Q: The target is a universal stress protein from a Poribacteria bacterium: MIKIKLILLPTDFSECSSQALTYALSFARRYKTKLILLHVIDADEYIAYAEESTSELSPDSRAKIIQAMKEAASESFEQFLKGQNLEGIEIETEMLEGTPFVEIARYATELSVDMIVIGTHGQTAQINPFLGSTAEKVVRQAPCPVLSVKPGEHQFVRRE

The starting design is a 90-residue minibinder: QDDGSFRQAFKILIHLLKRILPEIPDDDLDEDELEEIREMIEIYDENYDEMTDEELFDIFDRFMPEGLREQLGPYFEEFRRFREERRRRR

This is the structural model for those sequences.
Amino acid sequence: MIKIKLILLPTDFSECSSQALTYALSFARRYKTKLILLHVIDADEYIAYAEESTSELSPDSRAKIIQAMKEAASESFEQFLKGQNLEGIEIETEMLEGTPFVEIARYATELSVDMIVIGTHGQTAQINPFLGSTAEKVVRQAPCPVLSVKPGEHQFVRRE
Amino acid sequence: QDDGSFRQAFKILIHLLKRILPEIPDDDLDEDELEEIREMIEIYDENYDEMTDEELFDIFDRFMPEGLREQLGPYFEEFRRFREERRRRR
């Protein structure tokens, strides 16, 4: 007998993570679990780029960039869930700040997440099979089983 | 396949512009340039759910003042180049 109370779906709003969403929704509906969608805001890269490029952004540039990233993420959550049938599913969205794989593993531990569902390919195209993406690092550090969803031809969950 | 990085970066830019435009000194951008940026933001706000990445890039290319592009250019030149490279592959 499978006993699942809480599923975590870390997402960067990519197409691969959208495919992972279909799996997460199916499991959550089947086992009547809570589903948390998590986006981790990694502001350090954007702040470094902004500091090199801007002549006008003052010492409060970090706060403006973080707030813009939060607004973008809220908008992306809305688009990510648009058209999905969420009836009967307890679903929440959450944003954290930090290094994605670190915050995902920490959050899963703190909430006693039973399963992580994650897409294997993120927003940044990376052709290095020997260095981990966020998904690869999450699989290594997660406190619970991880279902990694690949983009591809074999899918056993259909979109509604 | 789109990986979504350009679209997310574009969203961040839009929301950053919304926050900084009221604080930009009047002598850095003239009113015509400000209006161009406001129009880009309005088109985005009204249509983003249905816009492709190519369409988003087109409004950026059409409406962003050249001077502000240079201040933000290194940030978006990389994405613009990747977008054009992907377009050539299709």
């Amino acid at each position: 007998m499978i006993k699942i109370k809480l599923i975590l779906l870390p997402t960067d709003f990519s197409e691969c993570s959208s495919q992972a969403l279909t799996y997460a929704l199916s499991f959550a509906r089947r086992y009547k679990t809570k589903l948390i969608l998590l986006h981790v805001i990694d502001a350090d890269e954007y702040i470094a780029y902004a500091e090199e490029s801007t002549s006008e952004l003052s010492p409060d540039s970090r706060a403006k960039i973080i707030q813009a990233m939060k607004e973008a993420a809220s908008e992306s959550f809305e688009q990510f869930l648009k058209g999905q049938n969420l009836e009967g599913i307890e679903i929440e969205t959450e944003m954290l700040e930090g290094t994605p794989f670190v915050e995902i593993a920490r959050y899963a531990t703190e909430l006693s997440v039973d399963m992580i569902v994650i897409g294997t390919h993120g927003q940044t195209a990376q052709i290095n099979p020997f260095l981990g993406s966020t998904a690869e690092k999450v699989v290594r550090q997660a406190p619970c089983p991880v279902l990694s969803v690949k983009p591809g031809e074999h899918q056993f969950v259909r979109r509604e | 396949q789109d990986d979504g990085s350009f679209r997310q970066a574009f969203k961040i830019l839009i929301h950053l512009l919304k926050r900084i435009l009221p604080e930009i000194p009047d002598d850095d951008l003239d009113e015509d340039e400000l209006e161009e940026i406001r129009e880009m933001i309005e088109i985005y706000d009204e249509n983003y759910d249905e816009m492709t990445d190519e369409e988003l890039f087109d409004i950026f290319d059409r409406f962003m003042p050249e001077g502000l592009r240079e201040q933000l250019g290194p940030y978006f030149e990389e994405f613009r180049r990747f977008r054009e490279e992907r377009r050539r592959r299709r």

Where do they meet?

A: The binder's first helix lies along a target helix that presents Lys64, Ala68, Glu71 and Ala72, while its second helix reaches target Glu75, Gln79 and Lys82. All structures and outcomes here are computed, not measured. Every mutation is in the binder, and each trial builds on the best design so far, the current lead.

Q: Arg19 rests against target Gln67 and forms a salt bridge with target Glu71, while Glu23 pairs with target Lys64. Do Arg19Glu and Glu23Ala together impair binding?

A: Yes, predicted binding is severely impaired, and no reliable bound arrangement emerges. Placing one acid opposite another while removing a second salt bridge probably spoils the charge match, though the two effects cannot be separated.

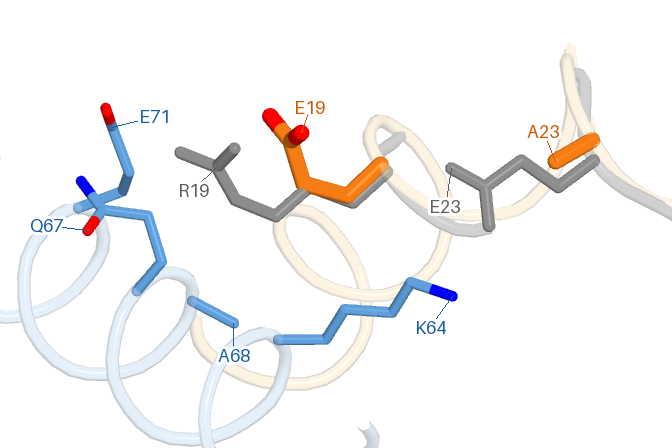
Arg19Glu and Glu23Ala are overlaid on the lead's pose near target Lys64 and Glu71, with old side chains gray, new ones orange and target residues blue. Only one of the repeated predictions is pictured each time, with dashes for its possible hydrogen bonds; a bond that most other predictions lack is treated as absent in the text.

Q: Ile20 grazes target Lys64, and Tyr44 lies against target Glu75 and hydrogen-bonds to it. Would Ile20Thr with Tyr44Phe help or hurt?

A: Hurt, badly, according to the prediction, which cannot place the binder with confidence. The cause could be the lost tyrosine hydroxyl, the more polar residue at position 20, or both.

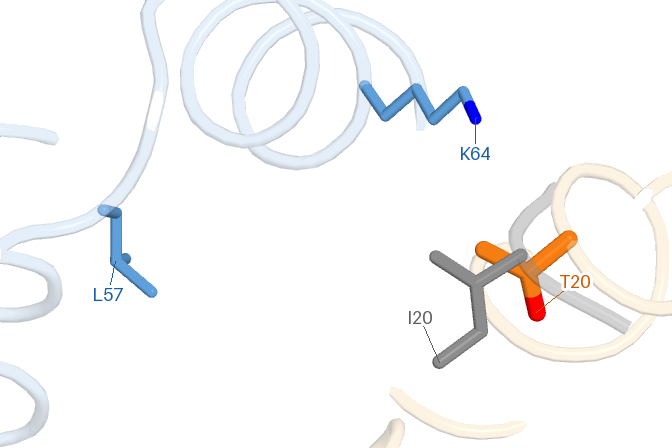
Ile20Thr is shown near target Leu57 and Lys64.

Q: Gln8 hydrogen-bonds to target Ser76 and touches target Gln123, while Gln71 skims target Ser53 and Thr54. Would Gln8His with Gln71Tyr be expected to raise or lower binding?

A: Neither; predicted binding is about the same, so the lead stays. In a shifted pose, His8 keeps the hydrogen bond and meets target Phe13, Ala72 and Ala73. Tyr71 touches target Leu57 and makes a backbone hydrogen bond with target Tyr46. Losses elsewhere, including binder Gly4's bond to target Gln123, may offset these gains.

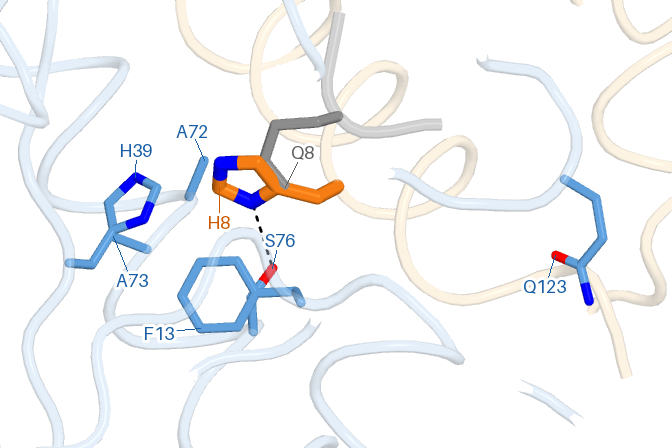
Gln8His is shown among target Phe13, Ala72, Ala73 and Ser76.

Q: Asp3 touches target Gln123, and His15 sits on target Ala68, Glu71 and Ala72. Do Asp3Ser and His15Asn impair binding?

A: Yes, modelled binding weakens. Ser3 has no lasting contact, and Asn15 gains a hydrogen bond to target Glu75 but leaves target Ala72. Asparagine may cover this patch less well than a ring, although either mutation could be responsible.

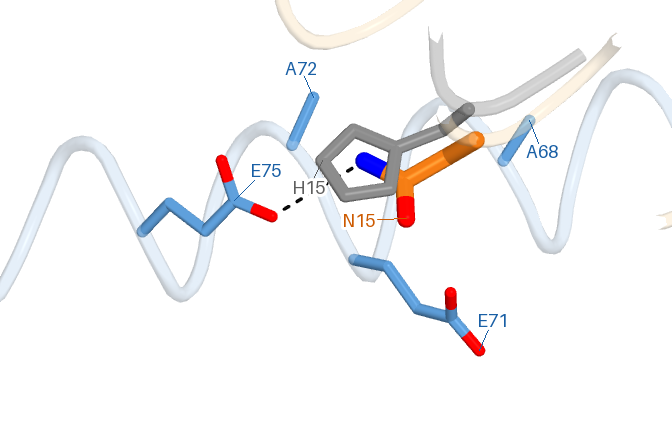
His15Asn is shown with target Ala68, Glu71, Ala72 and Glu75.

Q: Would Arg19Tyr alone, replacing the salt bridge partner of target Glu71, help or hurt?

A: It is predicted to hurt. Tyr19 still touches target Gln67 and hydrogen-bonds to target Glu71, but the charge pairing is gone. Together with the glutamate variant, this suggests that position 19 prefers a positive charge.

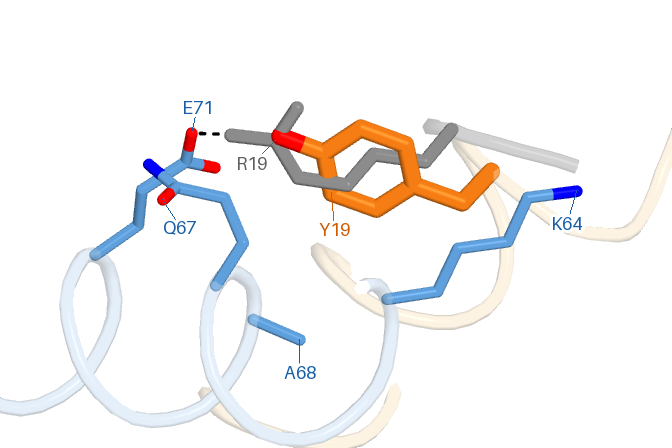
Arg19Tyr is shown beside target Gln67 and Glu71.

Q: Tyr44Trp replaces the phenol that bonds to target Glu75. Would it raise or lower binding?

A: Lower it, most likely, and by a wide computed margin, with no dependable pose. The larger indole probably cannot reproduce tyrosine's fit and hydrogen-bond geometry.

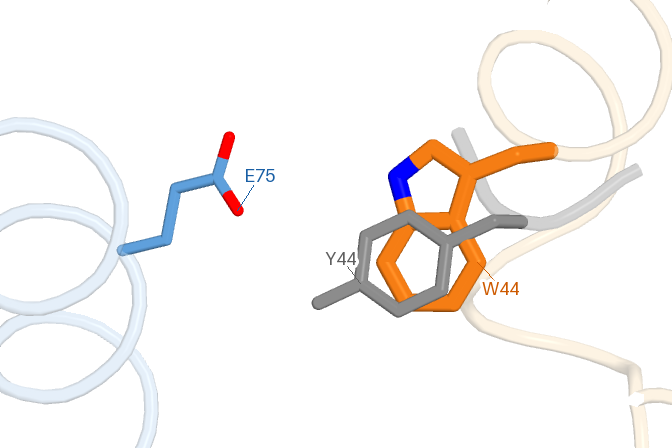
Tyr44Trp is shown beside target Glu75.

Q: Leu16 nestles against target Lys64, Ile65 and Ala68, and Glu23 pairs with that same lysine. Do Leu16Asp and Glu23Tyr impair binding?

A: Yes, predicted binding falls sharply, and the binder's placement becomes uncertain. Burying a carboxylate against nonpolar surface is usually costly, and losing the salt bridge may add to the damage.

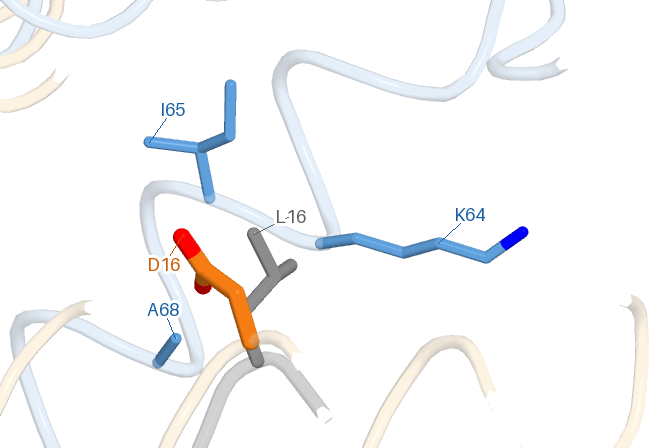
Leu16Asp is overlaid on the lead's pose near target Lys64, Ile65 and Ala68.

Q: Ile20 only brushes target Lys64. Would Ile20Ser by itself help or hurt?

A: Hurt, greatly, in the prediction, leaving no convincing complex. So faint a contact does not explain that. Isoleucine's hydrophobic bulk may support the binder's fold or the interface edge, which would also fit the threonine result. The earlier loss therefore cannot simply be blamed on Tyr44Phe.

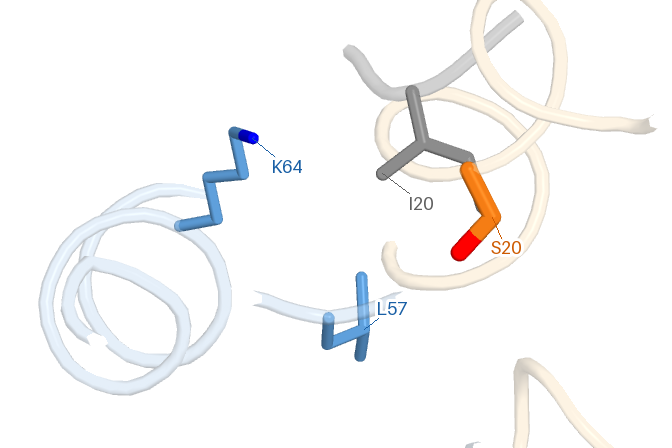
Ile20Ser is overlaid on the lead's pose near target Leu57 and Lys64.

Q: Asp49 hydrogen-bonds to target Gln79 and forms a salt bridge with target Lys82. Would Asp49Ile raise or lower binding?

A: Neither; expected binding is essentially unchanged, and the mutation is not kept. Ile49 leans on target Lys82 and makes a backbone hydrogen bond with target Gln79. Binder His15 and Tyr48 gain hydrogen bonds to target Glu75 and Glu78, respectively. This salt bridge appears replaceable.

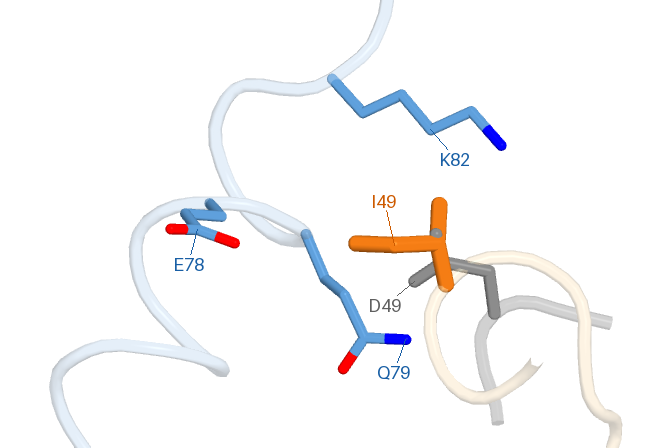
Asp49Ile is shown with target Glu78, Gln79 and Lys82.

Q: Arg7 has no persistent target contact, while Gln8 meets target Ser76 and Gln123. Do Arg7His and Gln8Phe impair binding?

A: Yes, predicted binding is impaired. His7 also makes no lasting contact, and Phe8 sits against target Phe13, His39, Ala72, Ala73 and Ser76. The pose moves, and binder Tyr75 leaves target Tyr46. Unlike glutamine or histidine, phenylalanine cannot hydrogen-bond to the serine, which may matter, but Arg7His could also contribute.

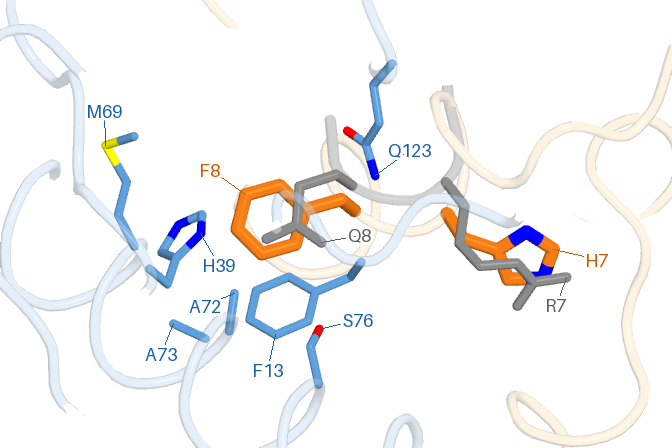
Gln8Phe and Arg7His are shown with target Phe13, His39 and Ser76.

Q: Tyr44 bonds to target Glu75, and Tyr75 rests on target Tyr46. Would Tyr44Ala with Tyr75Trp help or hurt?

A: Hurt, with a large predicted loss and no trustworthy pose. Alanine removes both ring and hydroxyl, a plausible cause, though the bulkier tryptophan may also fit poorly.

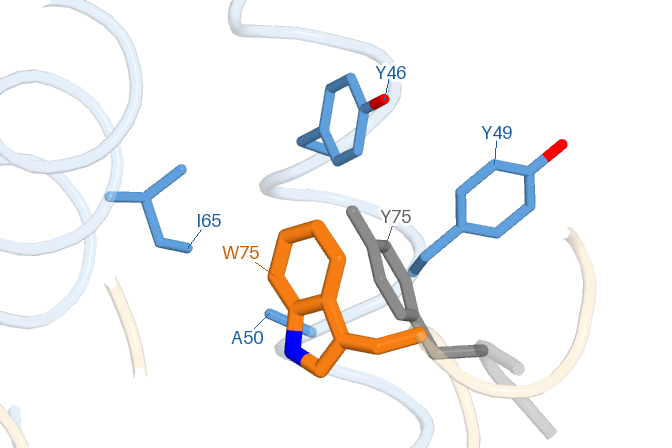
Tyr75Trp is overlaid on the lead's pose near target Tyr46, Tyr49 and Ile65.

Q: Would Leu16Tyr alone, at the contact with target Lys64, Ile65 and Ala68, raise or lower binding?

A: It is expected to lower it steeply, and no clear docking emerges. Taken with the aspartate variant, this suggests a snug nonpolar site, sensitive to both size and polarity.

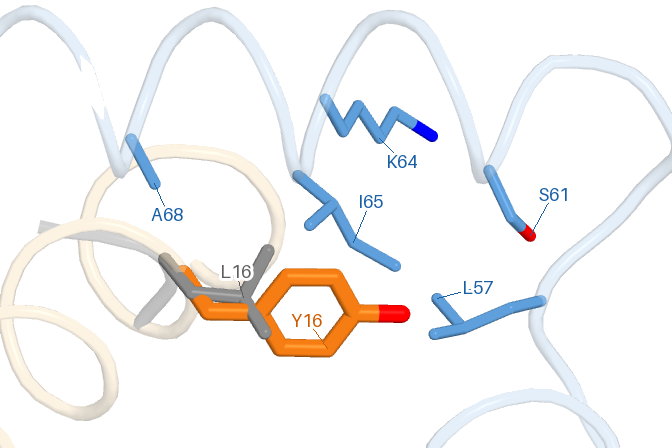
Leu16Tyr is overlaid on the lead's pose near target Lys64, Ile65 and Ala68.

Q: Asp3 touches target Gln123, and Asp49 engages target Gln79 and Lys82. Do Asp3Gly and Asp49Gln impair binding?

A: No, they improve predicted binding, and both enter the current lead. Gly3 has no stable contact, and Gln49 only skims target Glu78, Gln79 and Lys82, but binder His15 now touches and hydrogen-bonds to target Glu75. That gain also accompanies the neutral Asp49Ile, so it is an incomplete explanation. Shedding negative charge near an acidic surface may help, but neither mutation can be credited alone.

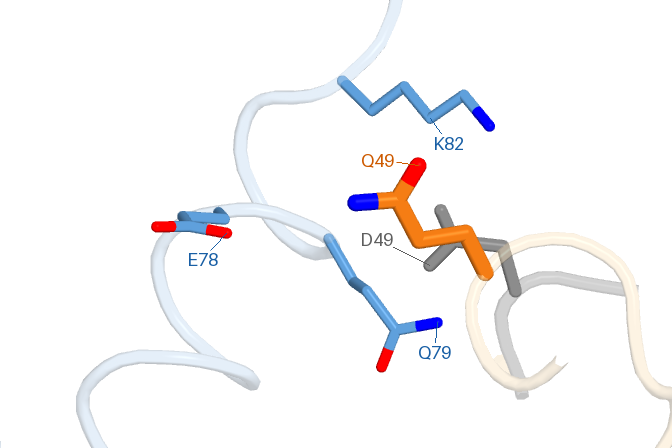
Asp49Gln is shown with target Glu78, Gln79 and Lys82.

Q: In this lead, Gly4 lightly touches target Gln123. Would Gly4Ile help or hurt?

A: Hurt, by the prediction. Ile4 reaches target Tyr46, but the binder shifts: its Gln8 leaves target Phe13, and its Lys11 loses a salt bridge to target Glu75. The added bulk seems to displace more useful contacts.

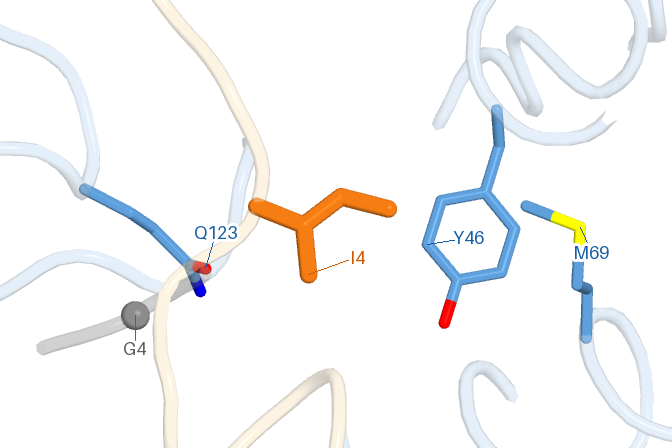
Gly4Ile is shown near target Tyr46, Met69 and Gln123, with the earlier binder overlaid on the new pose.

Q: His15 now covers target Ala68, Glu71, Ala72 and Glu75, hydrogen-bonding to both glutamates. Would His15Leu raise or lower binding?

A: Lower it, most likely; the predicted drop is large and the pose unresolved. Leucine's side chain offers no hydrogen bonds, while asparagine offers less surface, so histidine may suit this spot by supplying both.

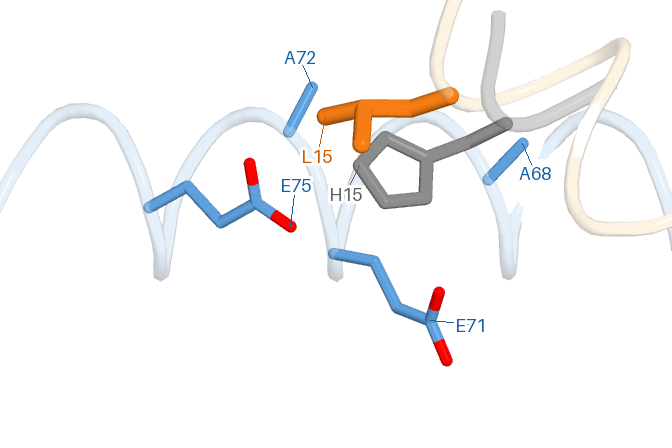
His15Leu is shown with target Ala68, Glu71, Ala72 and Glu75.

Q: Gln49 just reaches target Glu78, Gln79 and Lys82. Does Gln49Asn impair binding?

A: Yes, computed binding declines. Asn49 hydrogen-bonds to target Gln79, but the pose changes, breaking binder Lys11's salt bridge and separating binder Gln8 and Pro74 from target Phe13 and Tyr46, respectively. The shorter amide may make its bond at the expense of the wider fit.

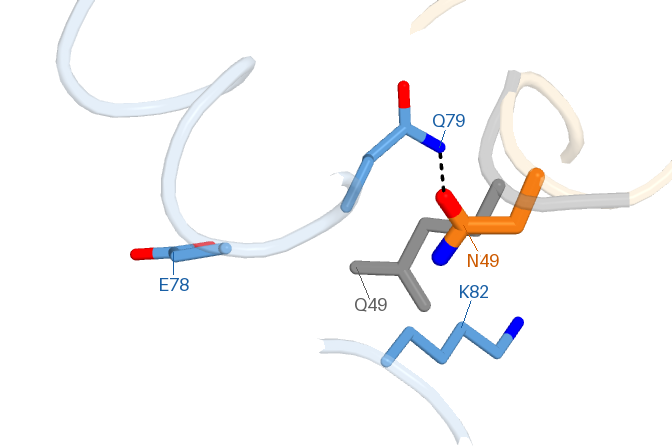
Gln49Asn is shown with target Glu78, Gln79 and Lys82.

Q: Glu55, in the binder's third helix, makes no consistent target contact. Would Glu55Asp help or hurt?

A: Help, according to the prediction, so it is kept. Asp55 has the same charge and likewise no lasting contact, so the contacts do not explain the gain. An indirect effect on the binder's helices is possible.

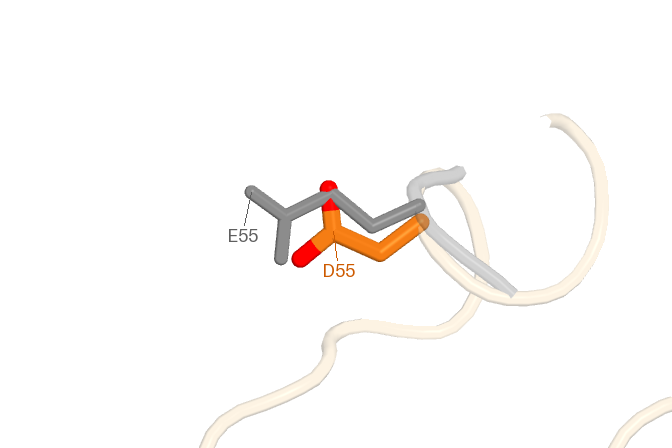
Glu55Asp is shown with no target residue near enough to draw.

Q: Which design is best overall?

A: The one carrying Asp3Gly, Asp49Gln and Glu55Asp, which has a confidently modelled interface and far better predicted binding than the start: QDGGSFRQAFKILIHLLKRILPEIPDDDLDEDELEEIREMIEIYDENYQEMTDEDLFDIFDRFMPEGLREQLGPYFEEFRRFREERRRRR

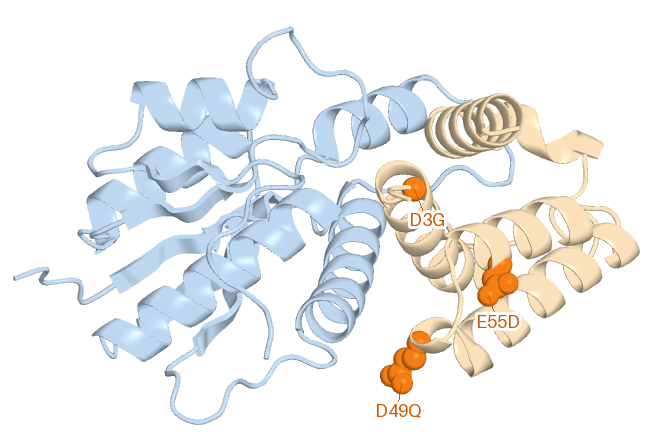
The whole final complex shows the target in pale blue and the binder in pale orange, with orange spheres marking Asp3Gly, Asp49Gln and Glu55Asp.

Q: What does this target want from a binder?

A: The predictions favor a first helix that combines aliphatic packing with well-placed polar groups. Binder Leu16 fits against target Ile65 and Ala68, and Ile20 meets target Leu57 and Pro59 in the final complex. Binder His15 bonds to target Glu71 and Glu75, and Arg19 gives the former a positive partner. From the second helix, Tyr44 offers its ring and hydroxyl to target Glu75. Binder Glu23 pairs with target Lys64, though no trial isolates its value.

Around that core, they favor glycine at binder position 4, probably a hydrogen-bonding residue at 8, Gly3 together with Gln49, and Asp55. They argue against a large aromatic or a charge at 16, a small polar residue at 20, losing the positive charge at 19, and the tested replacements of His15 and Tyr44. They also caution against extra edge contacts, such as those of Ile4 or Asn49, that come with a shifted pose and the loss of contacts elsewhere.